Q: The target is the ribosomal silencing factor RsfS, with this sequence: MSKNKSSELSQRLSEIIVHGMQEKKANEIVRLDLRELHSSVSDYFVICHADSNIQVNAIAKSVEEEVYKAFGQEPQYKEGQANGEWLILDFVDVVVHIFKTEKRAHYGIEELWGDAEIQHFQSA

The starting design is a 74-residue minibinder: QKFEEWSEEDVEKFVEVGEKVVELAEKKGDKKLRRRVERQIDLVRNDFEASIRGKTQAHGYELALIRFEDLLKQ

How does it sit on the target?

A: All the structures and outcomes here are computed, and none has been tested experimentally. On the binder's helix 2, Arg36, Arg39, Gln40 and Leu43 meet the target's helical stretch around His106, Tyr107, Glu111 and Leu112. On its helix 3, Gln57 and His59 reach strands carrying target Trp86 and Asp90, while Leu63, Ile66 and Asp70 lie along the loop holding target Ser40 and Val41.

Q: The first trial makes Arg67Tyr and Asp70Asn in the binder. What happens?

A: Arg67 starts against target Leu112 and Trp113, with a salt bridge to Asp115, and Asp70 hydrogen-bonds to target Ser40. Computed binding goes up, so this becomes the parent sequence, the base for further mutations. Tyr67 rests on target Ser39, Leu112 and Trp113, Asn70 bonds to the Ser39 backbone, and binder Arg36 takes over the salt bridge. An aromatic ring may suit this partly hydrophobic patch, though either mutation could be responsible.

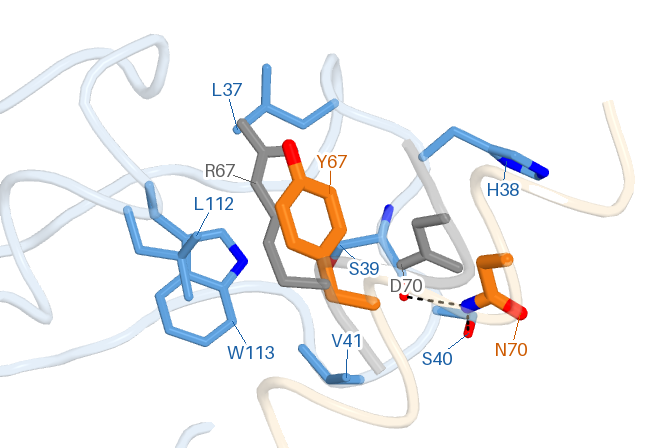
Arg67Tyr and Asp70Asn near target Ser39, Ser40, Leu112 and Trp113, with old side chains gray, new ones orange and target residues blue. Here and below, any dashes link polar atoms that lie close in one sampled model; the text counts only contacts that most of the models share.

Q: What about Arg36Met with Asp47Gln, both on helix 2?

A: Besides pairing with target Asp115, Arg36 bonds to the Glu111 backbone and touches Leu112 and Gly114. Asp47 only grazes target His106 and Tyr107. The predicted effect is strongly negative, and both mutations are dropped. No reliable bound arrangement emerges. Methionine cannot replace arginine's polar contacts, a plausible cause, but Gln47 may contribute.

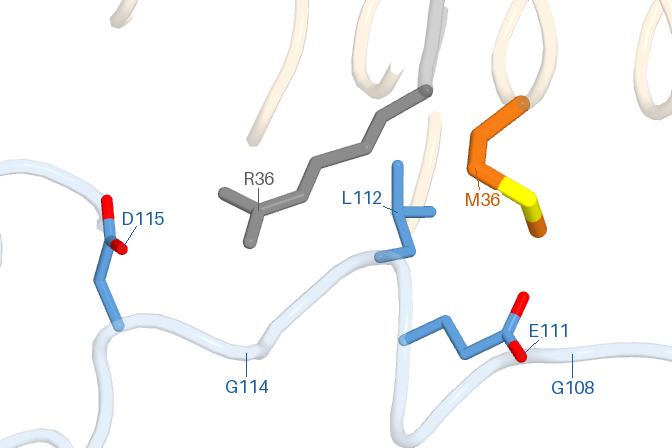
Arg36Met beside target Glu111, Leu112 and Asp115.

Q: And Gln57Thr with Ile66Arg, on helix 3?

A: Gln57 lies against target Trp86 and Tyr107, and Ile66 against target Val41. The pair is predicted to be neutral, so the parent sequence stays. Thr57 keeps only Trp86, and Arg66 still meets Val41, perhaps because the hydrocarbon stem of arginine can stand in for isoleucine.

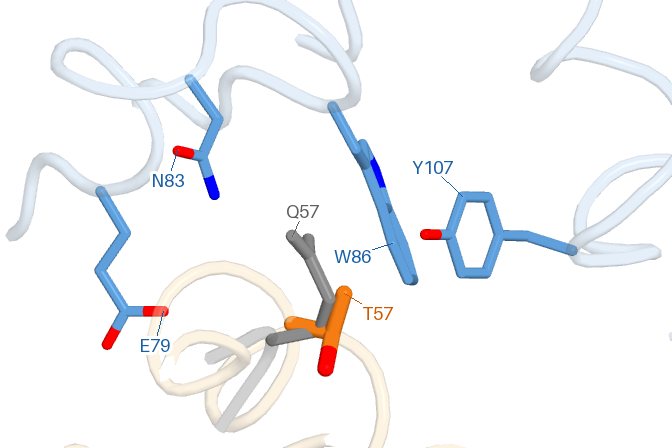
Gln57Thr near target Trp86 and Tyr107.

Q: How do Asp47Leu and Asn70Thr fare together?

A: Asp47 sits at the fringe of target His106 and Tyr107, while Asn70 bonds to the backbone of target Ser39. The variant scores far below the parent sequence and cannot be placed on the target with confidence. Threonine is branched near the backbone, which may disturb the helix or that bond, but its effect cannot be separated from leucine's.

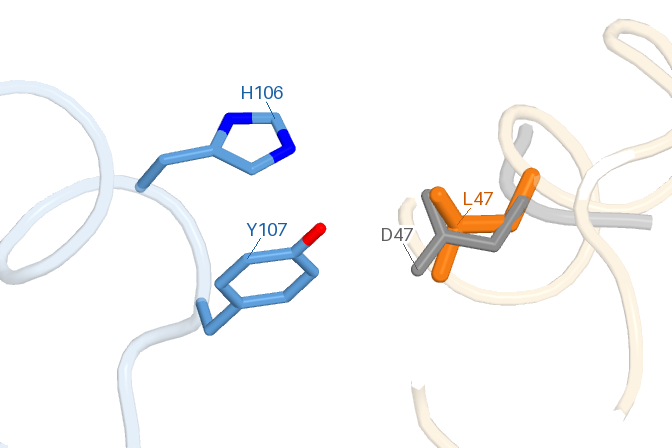
Asp47Leu, with the variant laid onto the earlier design's pose, near target His106 and Tyr107.

Q: What does Ala64Phe do alone?

A: Ala64, on helix 3, scarcely reaches target Leu112 and Trp113. Computed binding is about unchanged, and the mutation is not kept. The ring does reach target Trp86, Ile109, Leu112 and Trp113, so there is room for it. The contacts do not explain why the added packing brings no gain.

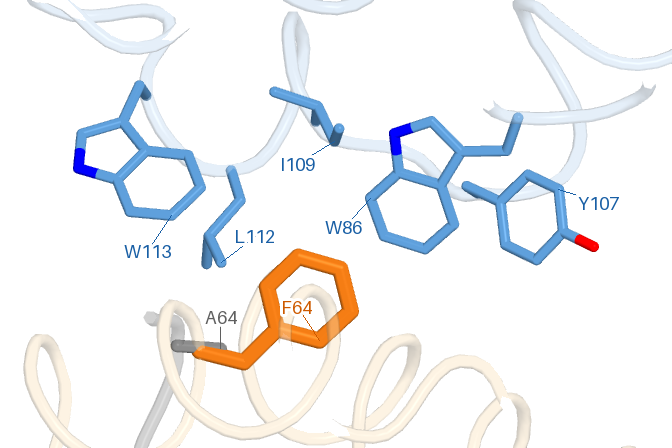
Ala64Phe among target Trp86, Ile109, Leu112 and Trp113.

Q: And Leu43Gln?

A: Leu43, on helix 2, leans on target Tyr107. The mutation is computed to be highly unfavorable. Gln43 does form a hydrogen bond to the backbone of target His106, but that apparently cannot make up for losing a hydrophobic side chain against the aromatic ring.

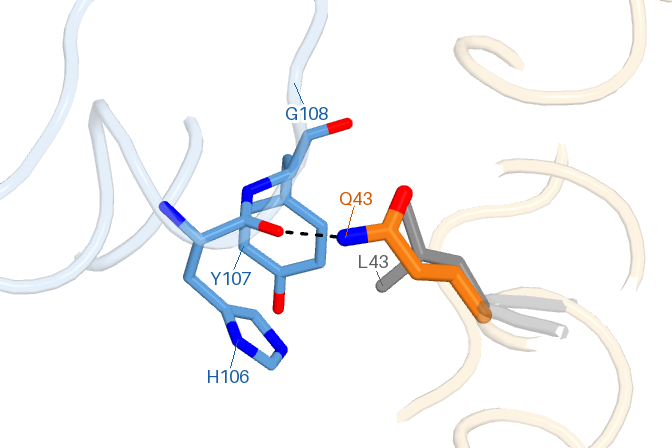
Leu43Gln beside target His106 and Tyr107.

Q: What comes of Phe3Tyr with Gln57Glu?

A: Phe3, in a loop near the binder's N-terminus, touches target Glu79, and Gln57 rests on target Trp86 and Tyr107. The pair is predicted to be beneficial, and both enter the parent sequence. Tyr3 moves to target Tyr77, while Glu57 keeps the old partners and adds a hydrogen bond to Tyr107. Binder Asp47 now bonds to target His106 and binder Thr56 to the backbone of target Gly80, although binder Arg39 and His59 lose backbone hydrogen bonds. A carboxylate is a good acceptor for a tyrosine hydroxyl, which may help, but neither mutation is isolated here.

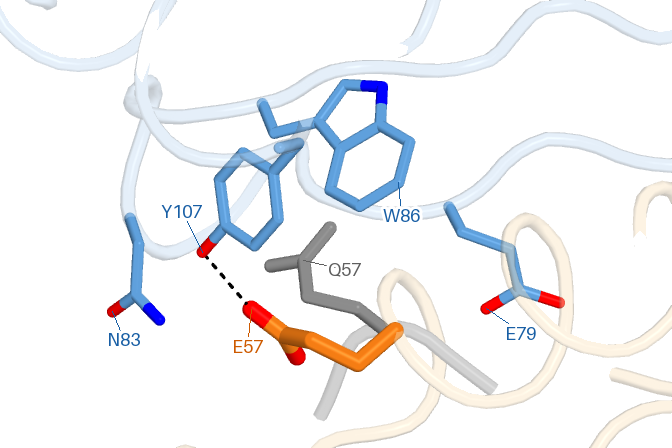
Gln57Glu near target Trp86 and Tyr107.

Q: What happens with Gly60Ser?

A: Gly60, on helix 3, is just within reach of target Trp86 and Ile88. Computed binding goes down, so glycine stays. Ser60 presses on Trp86, while binder Gln40 loses its bond to target Tyr107 and binder Tyr67 leaves target Leu112. Even a small side chain here may nudge the helix out of position.

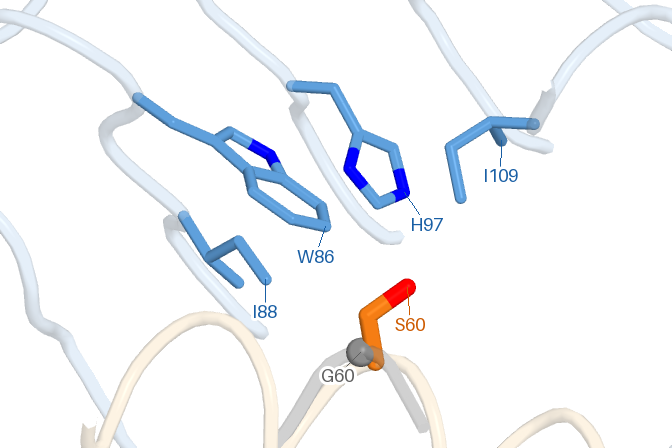
Gly60Ser facing target Trp86 and Ile88.

Q: How about Leu63Gln, a turn further along?

A: Leu63 now nestles against target Phe45 and Trp113. This mutation is predicted to be severely deleterious, leaving no dependable model of the complex. The likely reason is the cost of burying a polar amide against aromatic side chains that offer it little hydrogen bonding.

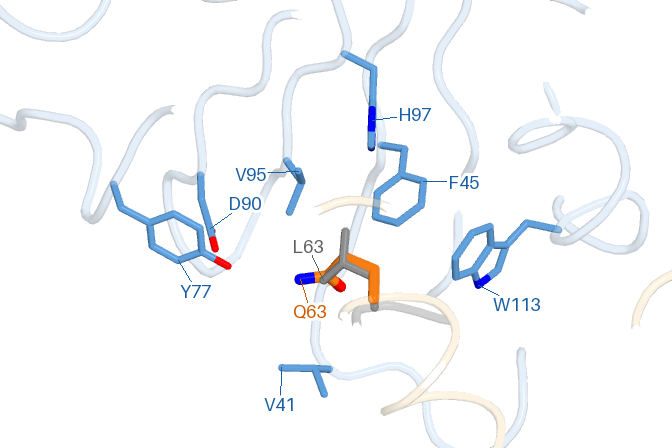
Leu63Gln among target Val41, Phe45, Val95 and Trp113.

Q: And Leu43Ser with Tyr67Lys?

A: Leu43 covers target His106 and Tyr107, and Tyr67 spans target His38, Ser39, Leu112 and Trp113. Computed binding goes down sharply, and the binder's placement becomes uncertain. Each helix gives up nonpolar surface, so either mutation could be the cause, though a cost for serine would agree with Leu43Gln.

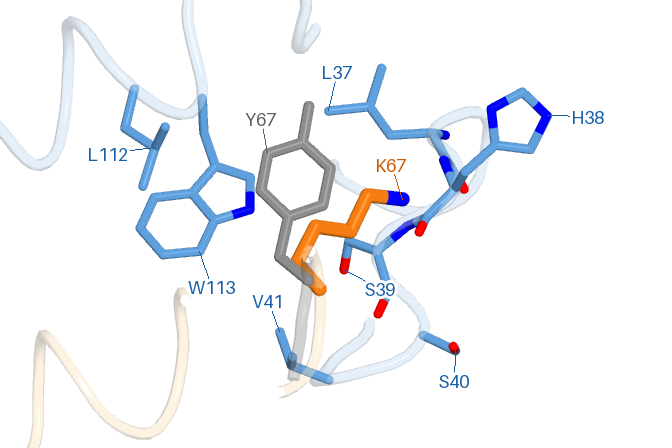
Tyr67Lys, with the variant laid onto the earlier design's pose, near target His38, Ser39, Leu112 and Trp113.

Q: What do Thr56Asn and Asn70Glu do, at opposite ends of helix 3?

A: Thr56 bonds to the backbone of target Gly80 and Trp86 and fits against Trp86 and Ile88. Asn70 bonds to target Ser39 and Ser40. The predicted effect is negative. Asn56 retains the Trp86 bond but loses the Gly80 bond and the Ile88 contact, while Glu70 holds Ser40 without Ser39. Both seem to fit less closely, and their shares of the loss are unknown.

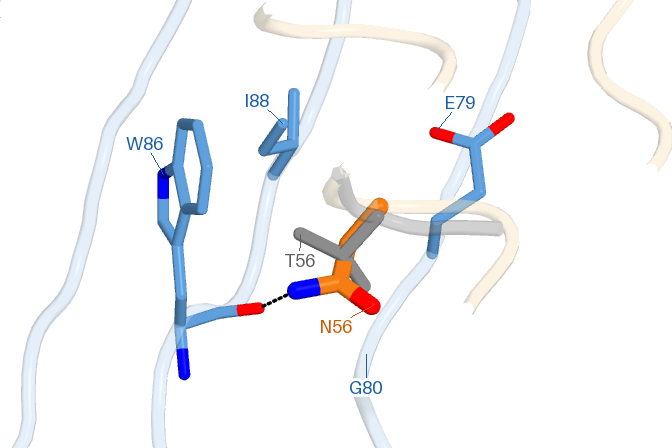
Thr56Asn near target Glu79, Gly80, Trp86 and Ile88.

Q: What about Glu57Val?

A: Glu57 lies on target Trp86 and Tyr107, hydrogen-bonding to the latter. The variant scores below the parent sequence. Val57 touches target Glu79, Trp86 and Ile88 but leaves Tyr107, and the bonds from binder Asp47 to target His106 and binder Thr56 to target Gly80 disappear. This suggests that the polar link to Tyr107 helps align the surrounding interface.

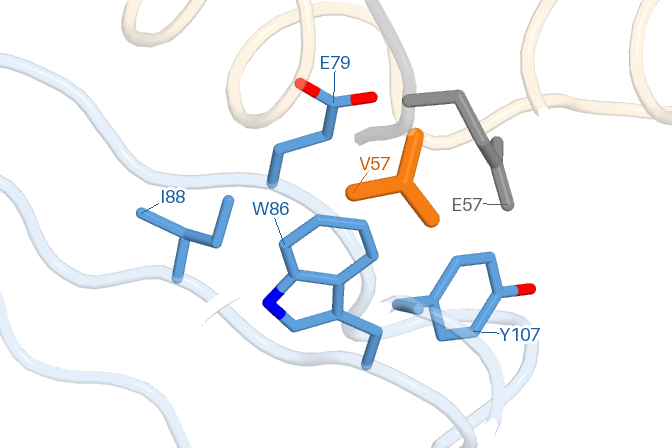
Glu57Val among target Glu79, Trp86, Ile88 and Tyr107.

Q: And Gln40Phe, on helix 2?

A: Gln40 bonds to the backbone of target Tyr107 and touches Leu112. The mutation is computed to be favorable and joins the parent sequence. Phe40 gives up the hydrogen bond and settles against target Ile109 and Leu112. Covering these aliphatic side chains probably outweighs the lost bond, even though binder Asp30 now lies near the like-charged target Asp115.

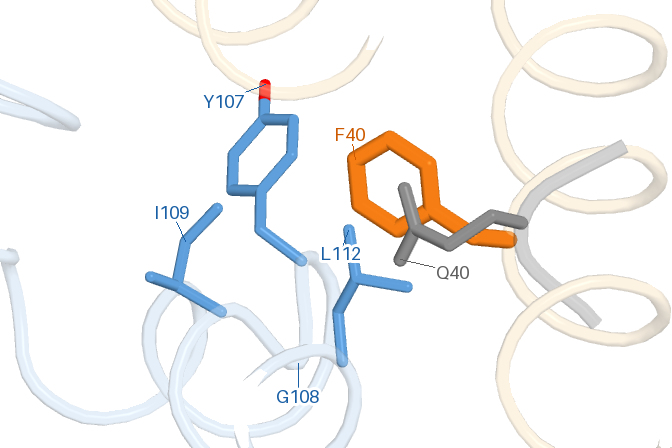
Gln40Phe beside target Tyr107, Ile109 and Leu112.

Q: How does Tyr61Ala fare?

A: Tyr61, on helix 3, only brushes target Trp86 and Tyr107. Computed binding goes down, and tyrosine is retained. Ala61 makes no consistent contact with the target, and binder Glu57 loses its packing against Trp86. The ring may matter as a support for its neighbor.

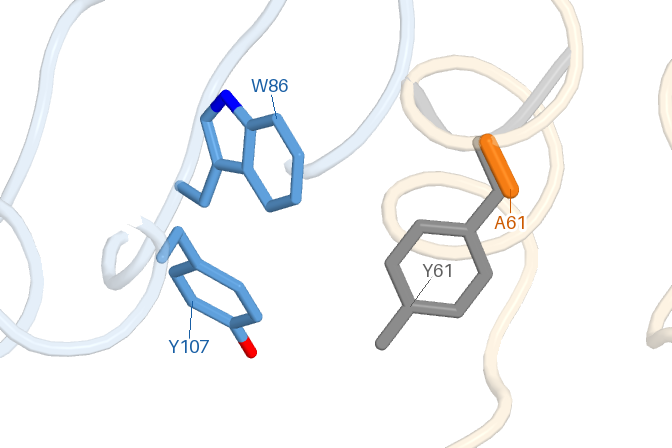
Tyr61Ala near target Trp86 and Tyr107.

Q: What about Val37Ile with Lys55Ser?

A: Both are marginal contacts, Val37 on helix 2 with target Leu112, and Lys55 on helix 3 with target Glu79. The pair is predicted to be deleterious. Ile37 remains peripheral, Ser55 has no lasting target partner, and binder Phe68 comes away from Leu112. Crowding within the binder or a lost attraction to Glu79 is possible, but the contacts do not settle it.

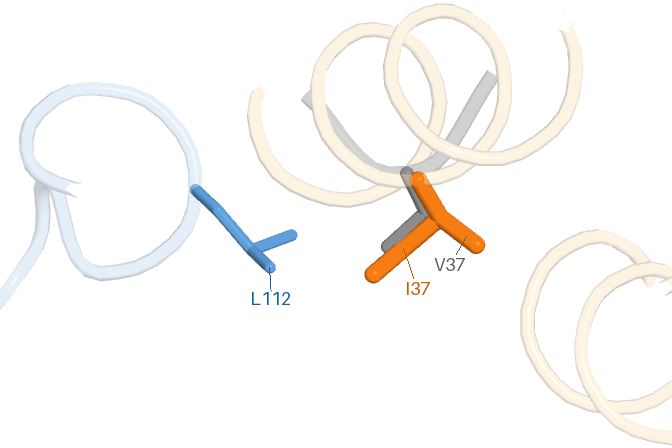
Val37Ile near target Leu112.

Q: What does Thr56Lys do?

A: Thr56 ties the start of helix 3 to the backbone of target Gly80 and Trp86, and also contacts Ile88. The predicted effect is negative. Lys56 finds no stable hold, binder Glu57 loses its bond to target Tyr107, and binder Phe40 leaves target Ile109. As with asparagine, the site seems to prefer threonine's compact pairing of hydroxyl and methyl groups.

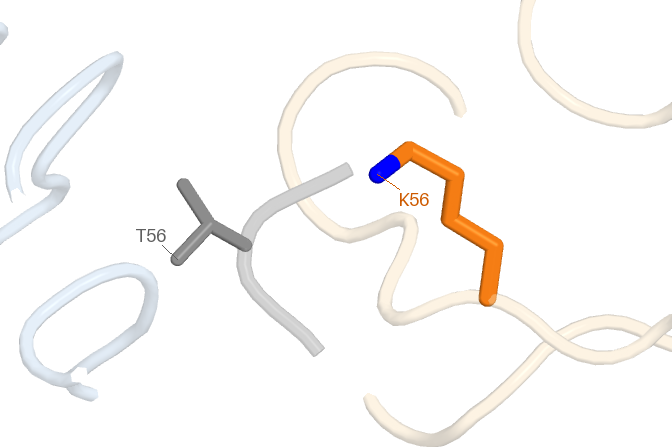
Thr56Lys, with the old binder laid onto the new pose and no target residue close enough to be drawn.

Q: And Arg39Asn with Phe40Tyr?

A: Arg39 now forms a salt bridge with target Glu111, and Phe40 covers target Ile109 and Leu112. This variant scores far below the parent sequence. Asn39 hardly reaches Glu111, while Tyr40 bonds to the backbone of target Tyr107 and exchanges Ile109 for Gly108. Binder Leu43 also loses target His106. The missing charge, a ring redirected by its hydroxyl, or both could account for the drop.

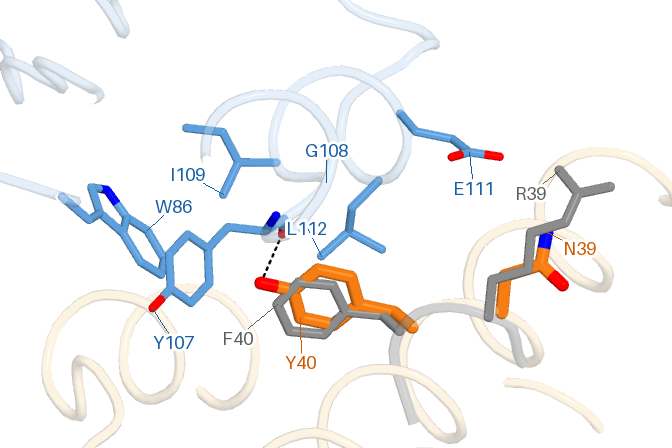
Arg39Asn and Phe40Tyr near target Tyr107, Ile109, Glu111 and Leu112.

Q: What happens with Leu43Phe and Glu57Asp?

A: Leu43 sits on target His106 and Tyr107, and Glu57 touches target Trp86 while bonding to Tyr107. The pair is computed to be very unfavorable and is not kept. Phe43 has the same partners as leucine, but the shorter Asp57 loses Tyr107 and lies near the negative charge of target Glu79. The hydrogen bonds to target His106 and Gly80 also go. Repulsion and added bulk are both plausible causes.

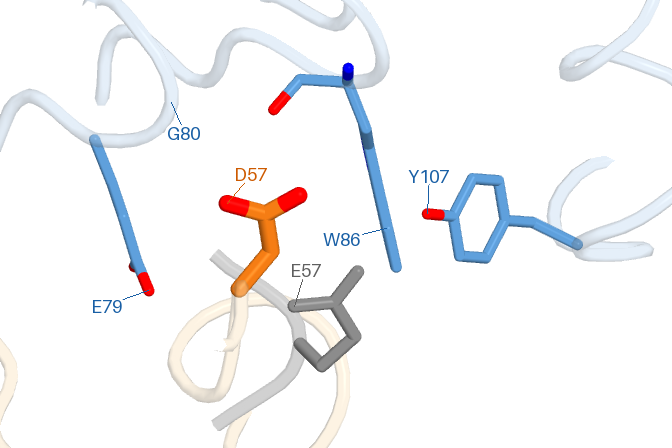
Glu57Asp near target Glu79, Gly80, Trp86 and Tyr107.

Q: Which design is best overall?

A: It carries Phe3Tyr, Gln40Phe, Gln57Glu, Arg67Tyr and Asp70Asn. It scores far above the starting design, and its interface is predicted with confidence.

Its sequence is: QKYEEWSEEDVEKFVEVGEKVVELAEKKGDKKLRRRVERFIDLVRNDFEASIRGKTEAHGYELALIYFENLLKQ

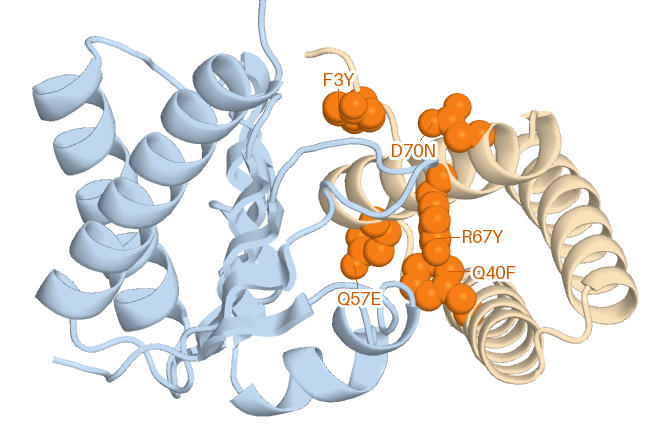
The whole final complex, with the target pale blue, the binder pale orange and the side chains that differ from the start as orange spheres.

Q: So what does this target want from a binder?

A: The predictions favor a hydrophobic center: binder Phe40 against target Ile109 and Leu112, Leu43 against target His106 and Tyr107, and Leu63 against target Phe45. Beside it, they favor polar groups with suitable reach, namely binder Thr56 for the backbone of target Gly80 and Trp86, and Glu57 for target Tyr107. Binder position 60 does better as glycine than serine, and 61 as tyrosine than alanine.

With evidence only from paired mutations, they also favor binder arginines at 36 and 39 facing target Asp115 and Glu111, an aromatic residue at 67 beside target Trp113, and asparagine at 70 near target Ser39. They disfavor polar replacements for the binder's Leu43 and Leu63, longer side chains at 56, and possibly a short acid at 57 near target Glu79. Extra contact alone, as with binder Phe64, need not raise predicted binding.